The target was a bacterial DUF1330 domain-containing protein.

Target sequence: MSNEYEWATDPKWVQETMAGWDMSKPVGMLNLLKFRRYAKYASDTNELPCSGAEAYSRYAVLIKPMLDAIGAKVTHSEYLTMLGPPDEWDRAFIVRYEHASDLVNLTQNPDYHLVAPHRTAALADTRLVMMDFDDSGLF

Starting nanobody, numbered sequentially along the chain: QVQLQESGGGLVQAGGSLRLSCAASGSLSSVEAVGWYRQAPGKQREFVAISTSTIALYAGSVKGRFTISRDNAKNTVYLQMNSLEPEDTAVYYCNVIKGFKDYWGQGTQVTVSA

Co-folded model of the target and the binder:
């Protein structure tokens, strides 16, 4: 079976979606994650079987130095509680990029495609919401 | 809890090679990743290499010249550095990620003369 969330890490799709954004300004990326019970790698993988959460950890360990190199910051929370529906998401966090171009460049980095399959294998469902930071607004 | 100690640094002429070693106090077979970072005087610590059980990634400036490896039986991480350049001069730090926490060594000085 194919991995339905490959679009989330596809450099071309990311570039096209962000075409209207000011590349010099900061952006936030809200991540909502639902892990698979068992990770779903391509049939020709060298990865050992694992849970979705474990596969996401493989991604996280490898992406961290790339995020650090561009100065991106992760807003971490140890707890997620939804006022409803219950159990819909396992993890939520925001990655702040100092420039929207940093996000685009990250997904176009040749090393990123070595790392991204772990994220795709990990997730049963996800939302990626791009946000600007507008200090002048009320909401 | 992991304690790390680097060795193998020193003075070398440009074009030369060094192999850095990093002895770990605990088993490396259970860690998420091992890595190397470096810090030149007056600069921020920068990424050099990271390895999991299945892949290794390198900073662009060292790709093709440096190789990270490990020997789990000896609980030792290595960095083979070939074709060294004066810009590689830095204190090199071993890094281990275990339980998604970073552990760092004390560093070893590498100096590359022109």
């Amino acid at each position: 079976m194919s991995n339905e969330y490959e679009w989330a890490t596809d450099p071309k799709w990311v570039q096209e979606t962000m075409a209207g954004w000011d590349m010099s300004k900061p952006v936030g990326m809200l991540n909502l994650l639902k892990f698979r019970r068992y990770a779903k790698y391509a049939s020709d993988t060298n990865e050992l079987p694992c849970s979705g959460a474990e596969a996401y950890s493989r991604y996280a360990v490898l992406i961290k130095p790339m995020l650090d190199a561009i100065g991106a910051k992760v807003t971490h929370s140890e707890y997620l509680t939804m006022l409803g529906p219950p159990d819909e998401w396992d993890r939520a966090f925001i990655v702040r990029y100092e420039h929207a171009s940093d996000l685009v460049n990250l997904t176009q980095n040749p090393d990123y495609h070595l790392v991204a399959p772990h994220r795709t294998a990990a997730l049963a469902d996800t939302r990626l919401v791009m946000m600007d930071f507008d200090d002048s607004g009320l909401f | 809890q992991v304690q790390l100690q680097e060795s193998g640094g020193g003075l070398v002429q440009a074009g030369g090679s060094l192999r850095l070693s990093c002895a770990a106090s605990g088993s490396l077979s259970s860690v998420e990743a091992v890595g190397w970072y470096r810090q030149a005087p007056g600069k921020q610590r920068e990424f050099v290499a990271i390895s999991t059980s299945t892949i290794a990634l390198y900073a662009g400036s060292v790709k093709g010249r440096f190789t990270i490896s490990r020997d789990n039986a000896k609980n030792t991480v290595y960095l083979q550095m070939n074709s060294l350049e004066p810009e590689d001069t830095a204190v090199y730090y071993c890094n281990v990620i275990k339980g998604f926490k970073d552990y760092w060594g004390q560093g070893t000085q590498v100096t590359v003369s022109a």

Nothing was tested at the bench: all structures and effects on binding are computer predictions.

## Variant 1: positions 55, 57 and 100

Swapping the binder's isoleucine 55 to valine, leucine 57 to valine and phenylalanine 100 to tyrosine was predicted to weaken binding greatly. In the starting design, Ile55 and Leu57 both lay against target Leu62, while Phe100 covered target Ser57 and Val61. The variant could not be placed reliably, so no single swap could be blamed. The starting design remained the reference, the best design so far and the basis for the next variant.

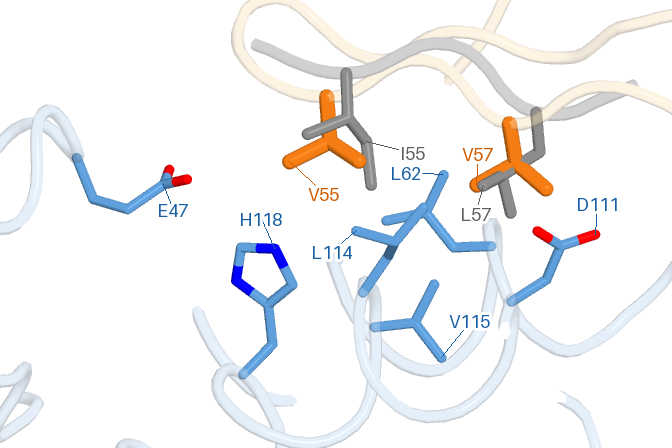
Leucine 57 to valine and isoleucine 55 to valine, with old side chains gray, new ones orange, and target residues including Leu62, Asp111 and Leu114 blue. Throughout, dashed lines are the polar contacts of just the one model drawn; the description keeps to bonds found in a majority of the models.

## Variant 2: position 58

With tyrosine 58 changed to arginine, the nanobody was predicted to bind worse. Both side chains only grazed target Asp111, so the new positive charge gained no salt bridge. The contacts did not explain the loss.

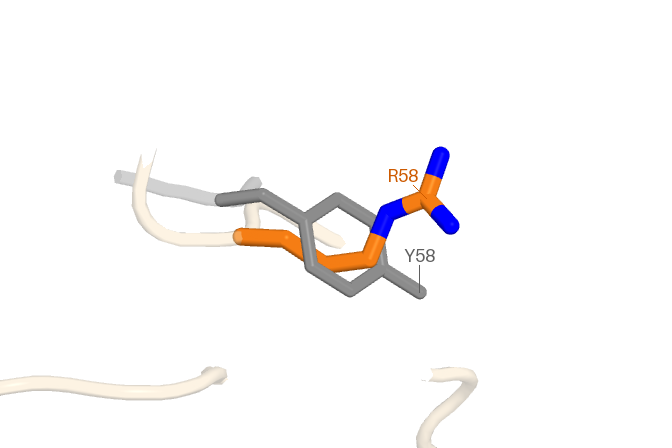
Tyrosine 58 to arginine, with no target residue near enough to draw.

## Variant 3: position 55

Isoleucine 55 to aspartate left predicted binding about the same and was not kept. This CDR2 residue still met target Leu62, but traded packing on target Leu114 for a hydrogen bond to His118. Its negative charge also sat near target Glu47, so gains and costs may have cancelled.

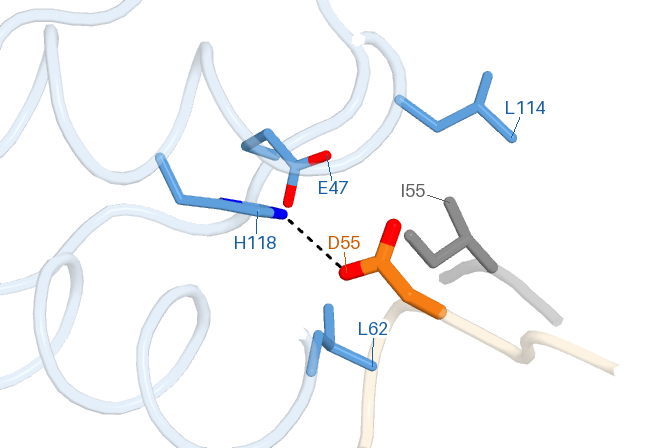
Isoleucine 55 to aspartate among target Glu47, Leu62, Leu114 and His118.

## Variant 4: positions 50, 97 and 100

A variant combining isoleucine 50 to proline, isoleucine 97 to tryptophan and phenylalanine 100 to leucine was inferior by the score. The original residues had rested along a target helix, at Pro65, Val61 and Ser57. No dependable arrangement emerged for their replacements. Proline can disrupt a strand and tryptophan needs room, but neither was tested alone.

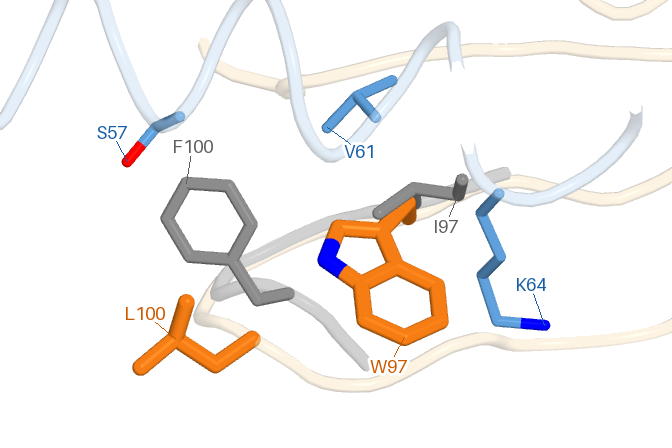
Phenylalanine 100 to leucine and isoleucine 97 to tryptophan, overlaid on the reference pose beside target Ser57, Val61 and Lys64.

## Variant 5: position 32

Glutamate 32 to threonine, in CDR1, was predicted to strengthen binding and became the reference. Glutamate had leaned on target Val61, whereas threonine met both Val61 and Ser57. An uncharged side chain probably suited this partly hydrophobic patch better. The binder's Ile50 also shifted its contact from target Pro65 to Val61.

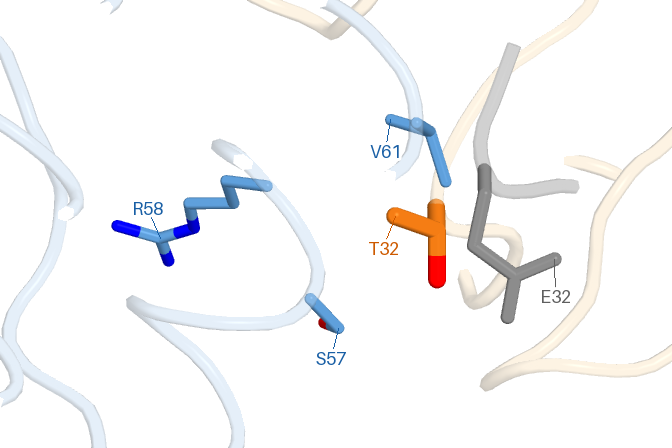
Glutamate 32 to threonine beside target Ser57, Arg58 and Val61.

## Variant 6: positions 32, 97 and 100

Returning threonine 32 to glutamate, along with isoleucine 97 to valine and phenylalanine 100 to leucine, was predicted to weaken binding. Glu32 lost target Ser57 and only brushed Val61. In CDR3, Val97 still reached target Val61, while Leu100 kept target Ser57 but lost Arg91. The reversal at position 32 was a plausible cause, although the other swaps may have contributed.

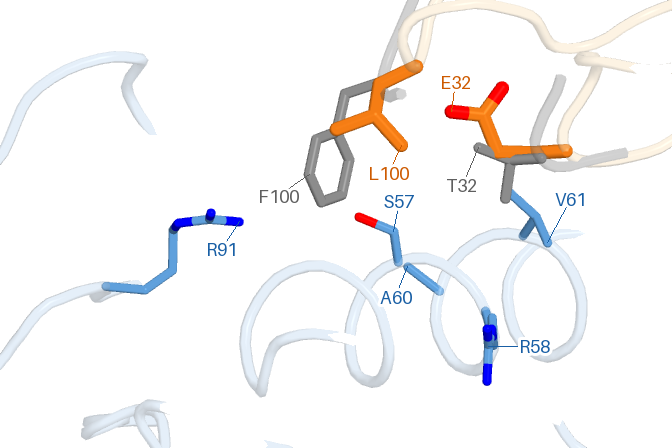
Phenylalanine 100 to leucine and threonine 32 to glutamate, with target Ser57, Val61 and Arg91.

## Variant 7: position 52

Threonine 52 to phenylalanine gave a design predicted to bind far worse. The small CDR2 threonine had nestled against target Leu62, and with the ring in its place the binding geometry was uncertain. There may have been too little room.

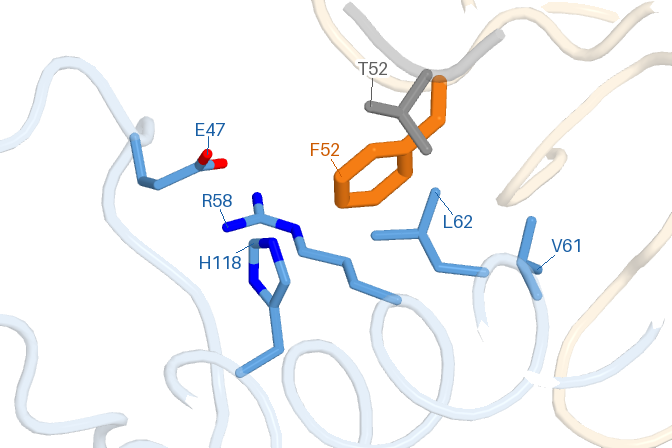
Threonine 52 to phenylalanine near target Arg58, Val61 and Leu62.

## Variant 8: position 53

Changing serine 53 to arginine was superior by the score, and the swap joined Thr32 in the reference. Serine had no lasting partner on the target. Arginine reached from CDR2 to a target loop, hydrogen bonding to the backbone of Asn46 and lying against Leu48. Its long stem and polar tip appeared to serve both purposes.

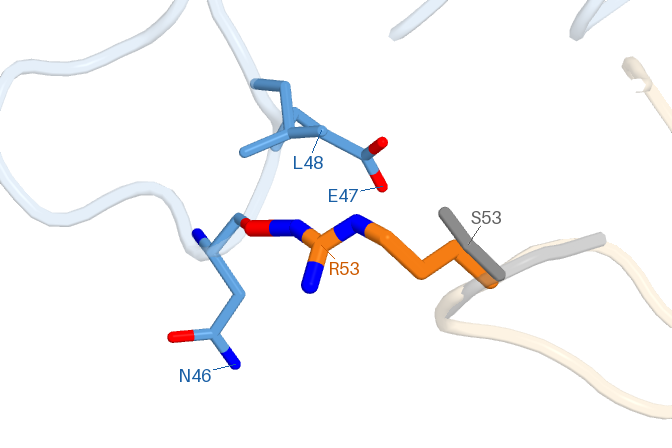
Serine 53 to arginine beside target Asn46, Glu47 and Leu48.

## Variant 9: position 50

Isoleucine 50 to phenylalanine was predicted to weaken binding sharply. Ile50 had sat against target Val61, but the variant gave no trustworthy contacts to compare. A rigid ring may have crowded the target helix.

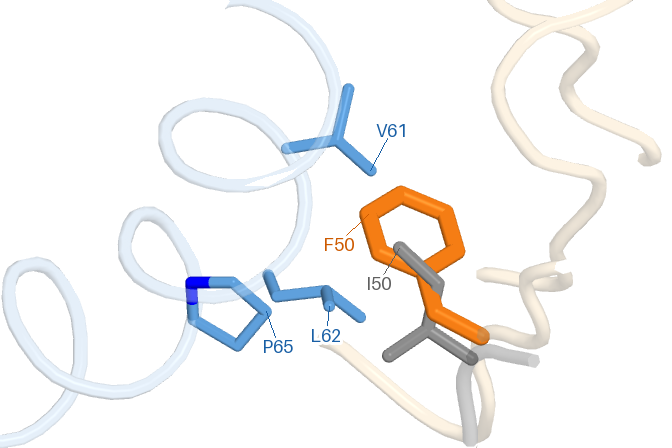
Isoleucine 50 to phenylalanine near target Val61, Leu62 and Pro65.

## Variant 10: position 55

The swap of isoleucine 55 to tryptophan was far inferior by the score. Isoleucine had spanned target Leu62 and Leu114, whereas the tryptophan variant found no convincing fit. Since aspartate had been tolerated here, size seemed to matter more than hydrophobicity.

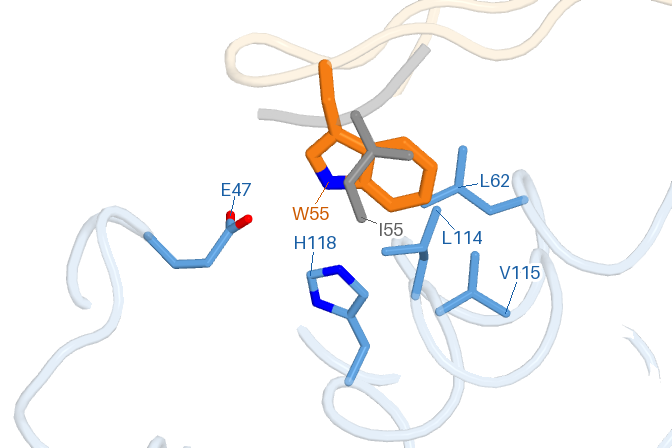
Isoleucine 55 to tryptophan among target Leu62, Leu114 and His118.

## Variant 11: position 100

On its own, phenylalanine 100 to leucine made little difference to predicted binding. In the reference, the ring lay against target Tyr56, Ser57 and Arg91; leucine merely skimmed the last two. Phe100 was retained, though its contacts apparently added little.

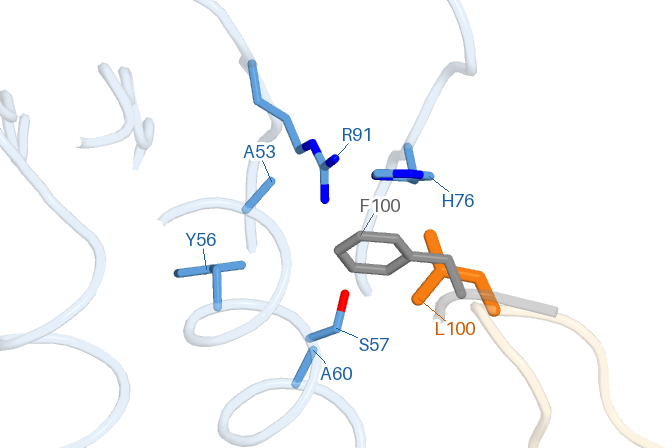
Phenylalanine 100 to leucine near target Tyr56, Ser57 and Arg91.

## Variant 12: position 52

Threonine 52 to phenylalanine, now alongside Arg53, was again predicted to bind far worse. Threonine's contact with target Leu62 once more gave way to an uncertain placement. The repeat supported the idea of a tight space.

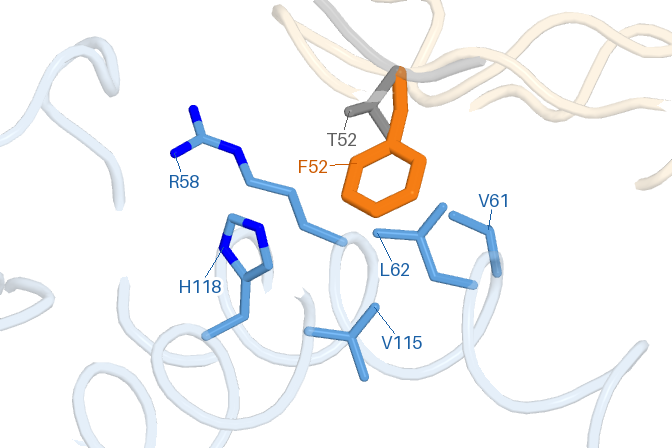
Threonine 52 to phenylalanine, overlaid on the reference pose near target Val61, Leu62 and His118.

## Variant 13: positions 32, 53 and 99

Together, threonine 32 to asparagine, arginine 53 to lysine and glycine 99 to asparagine were predicted to weaken binding greatly. The nanobody shifted on the target. Thr32 had engaged target Ser57, Arg58 and Val61, but Asn32 scarcely reached Val61. Lys53 kept the positive charge yet lost the hold on target Asn46 and Leu48, and Asn99 lost glycine's faint contacts with the helix. The share of each swap could not be separated.

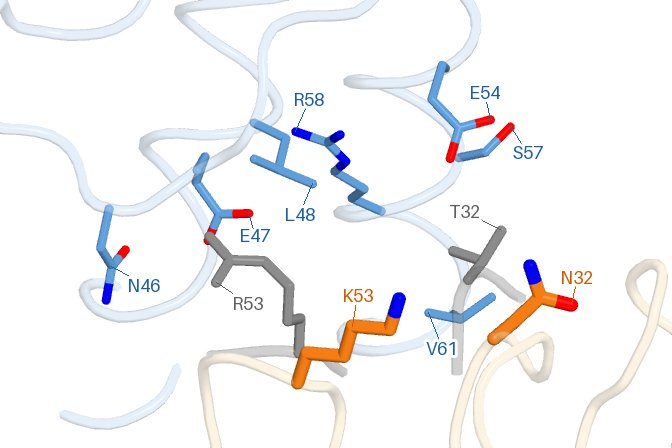
Threonine 32 to asparagine and arginine 53 to lysine, with target Asn46, Leu48, Ser57 and Val61.

## Variant 14: position 50

Isoleucine 50 to valine was level with the reference by the score and was not adopted. Close packing on target Val61 became light contact with Val61, Leu62 and Pro65. This position seemed to tolerate trimming much better than enlargement.

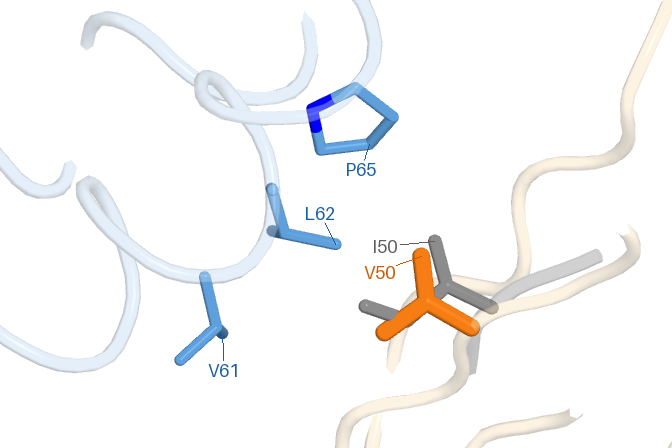
Isoleucine 50 to valine beside target Val61, Leu62 and Pro65.

## Variant 15: position 53

After a swap of arginine 53 to tyrosine, the design was predicted to bind worse. Tyrosine still rested on target Leu48 but lacked the hydrogen bond to the Asn46 backbone. That bond therefore probably supplied part of arginine's advantage.

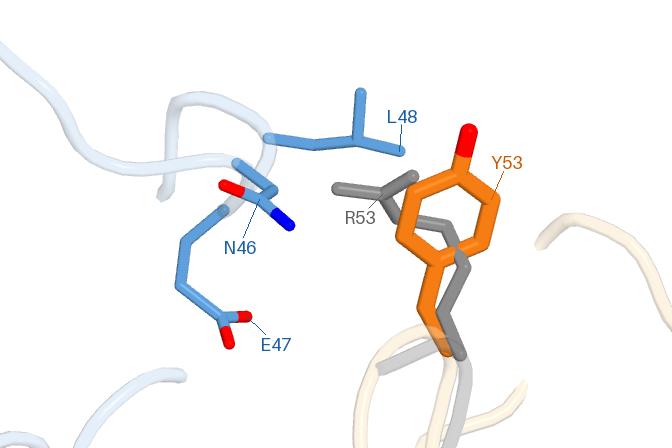
Arginine 53 to tyrosine beside target Asn46, Glu47 and Leu48.

## Variant 16: positions 30, 32 and 99

Serine 30 to aspartate, threonine 32 to leucine and glycine 99 to aspartate were jointly predicted to strengthen binding, and all were kept. Leu32 met target Ser57, Arg58 and Val61, just as threonine had. Position 30 still had no stable contact, and Asp99 gave up glycine's light touch on target Ser57 and Val61. Leucine may have filled the patch more fully, but the contacts did not establish which swap helped.

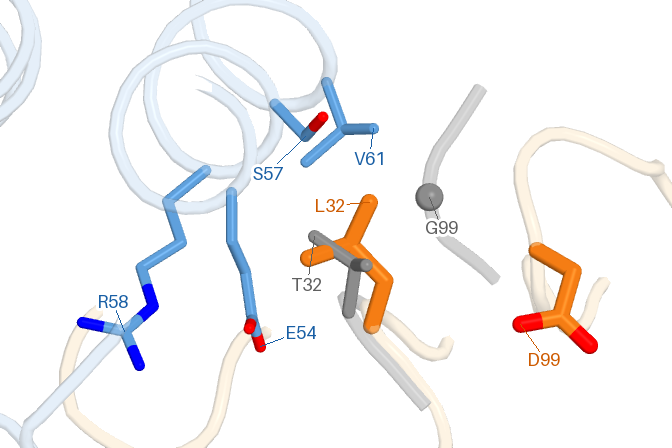
Threonine 32 to leucine and glycine 99 to aspartate, with target Glu54, Ser57, Arg58 and Val61.

## The final design

Variant 16 was the best overall and was predicted to bind far better than the starting nanobody. It differed from the start by Asp30, Leu32, Arg53 and Asp99.

Final sequence: QVQLQESGGGLVQAGGSLRLSCAASGSLSDVLAVGWYRQAPGKQREFVAISTRTIALYAGSVKGRFTISRDNAKNTVYLQMNSLEPEDTAVYYCNVIKDFKDYWGQGTQVTVSA

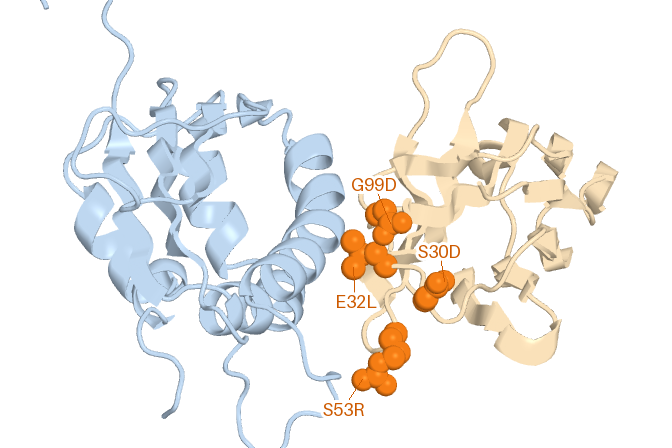
The final complex, with the target pale blue, the binder pale orange and side chains that differ from the start as orange spheres.

The predictions favored a binder that covered the target helix around Val61 and Leu62 with mostly hydrophobic side chains of modest size. Binder Leu32, Ala33, Ile50 and Ile97 gathered on target Val61, while binder Thr52, Ile55 and Leu57 met target Leu62. On either side, binder Phe47 and Phe100 rested on target Pro65 and Ser57. Position 32 did best with an uncharged residue that lay closely along the helix: threonine or, alongside other swaps, leucine.

Around this core, the predictions favored arginine at binder position 53, able both to reach the backbone of target Asn46 and to lie against Leu48. The final model also kept a hydrogen bond from binder Thr54 to target Glu47 and a salt bridge from binder Lys63 to target Asp111, though neither was probed by a swap.

In the binder, valine at 50, aspartate at 55 and leucine at 100 were each tolerated without predicted gain. The clearest thing to avoid was a bulky aromatic residue at 50, 52 or 55, where every one tried was predicted to weaken binding greatly.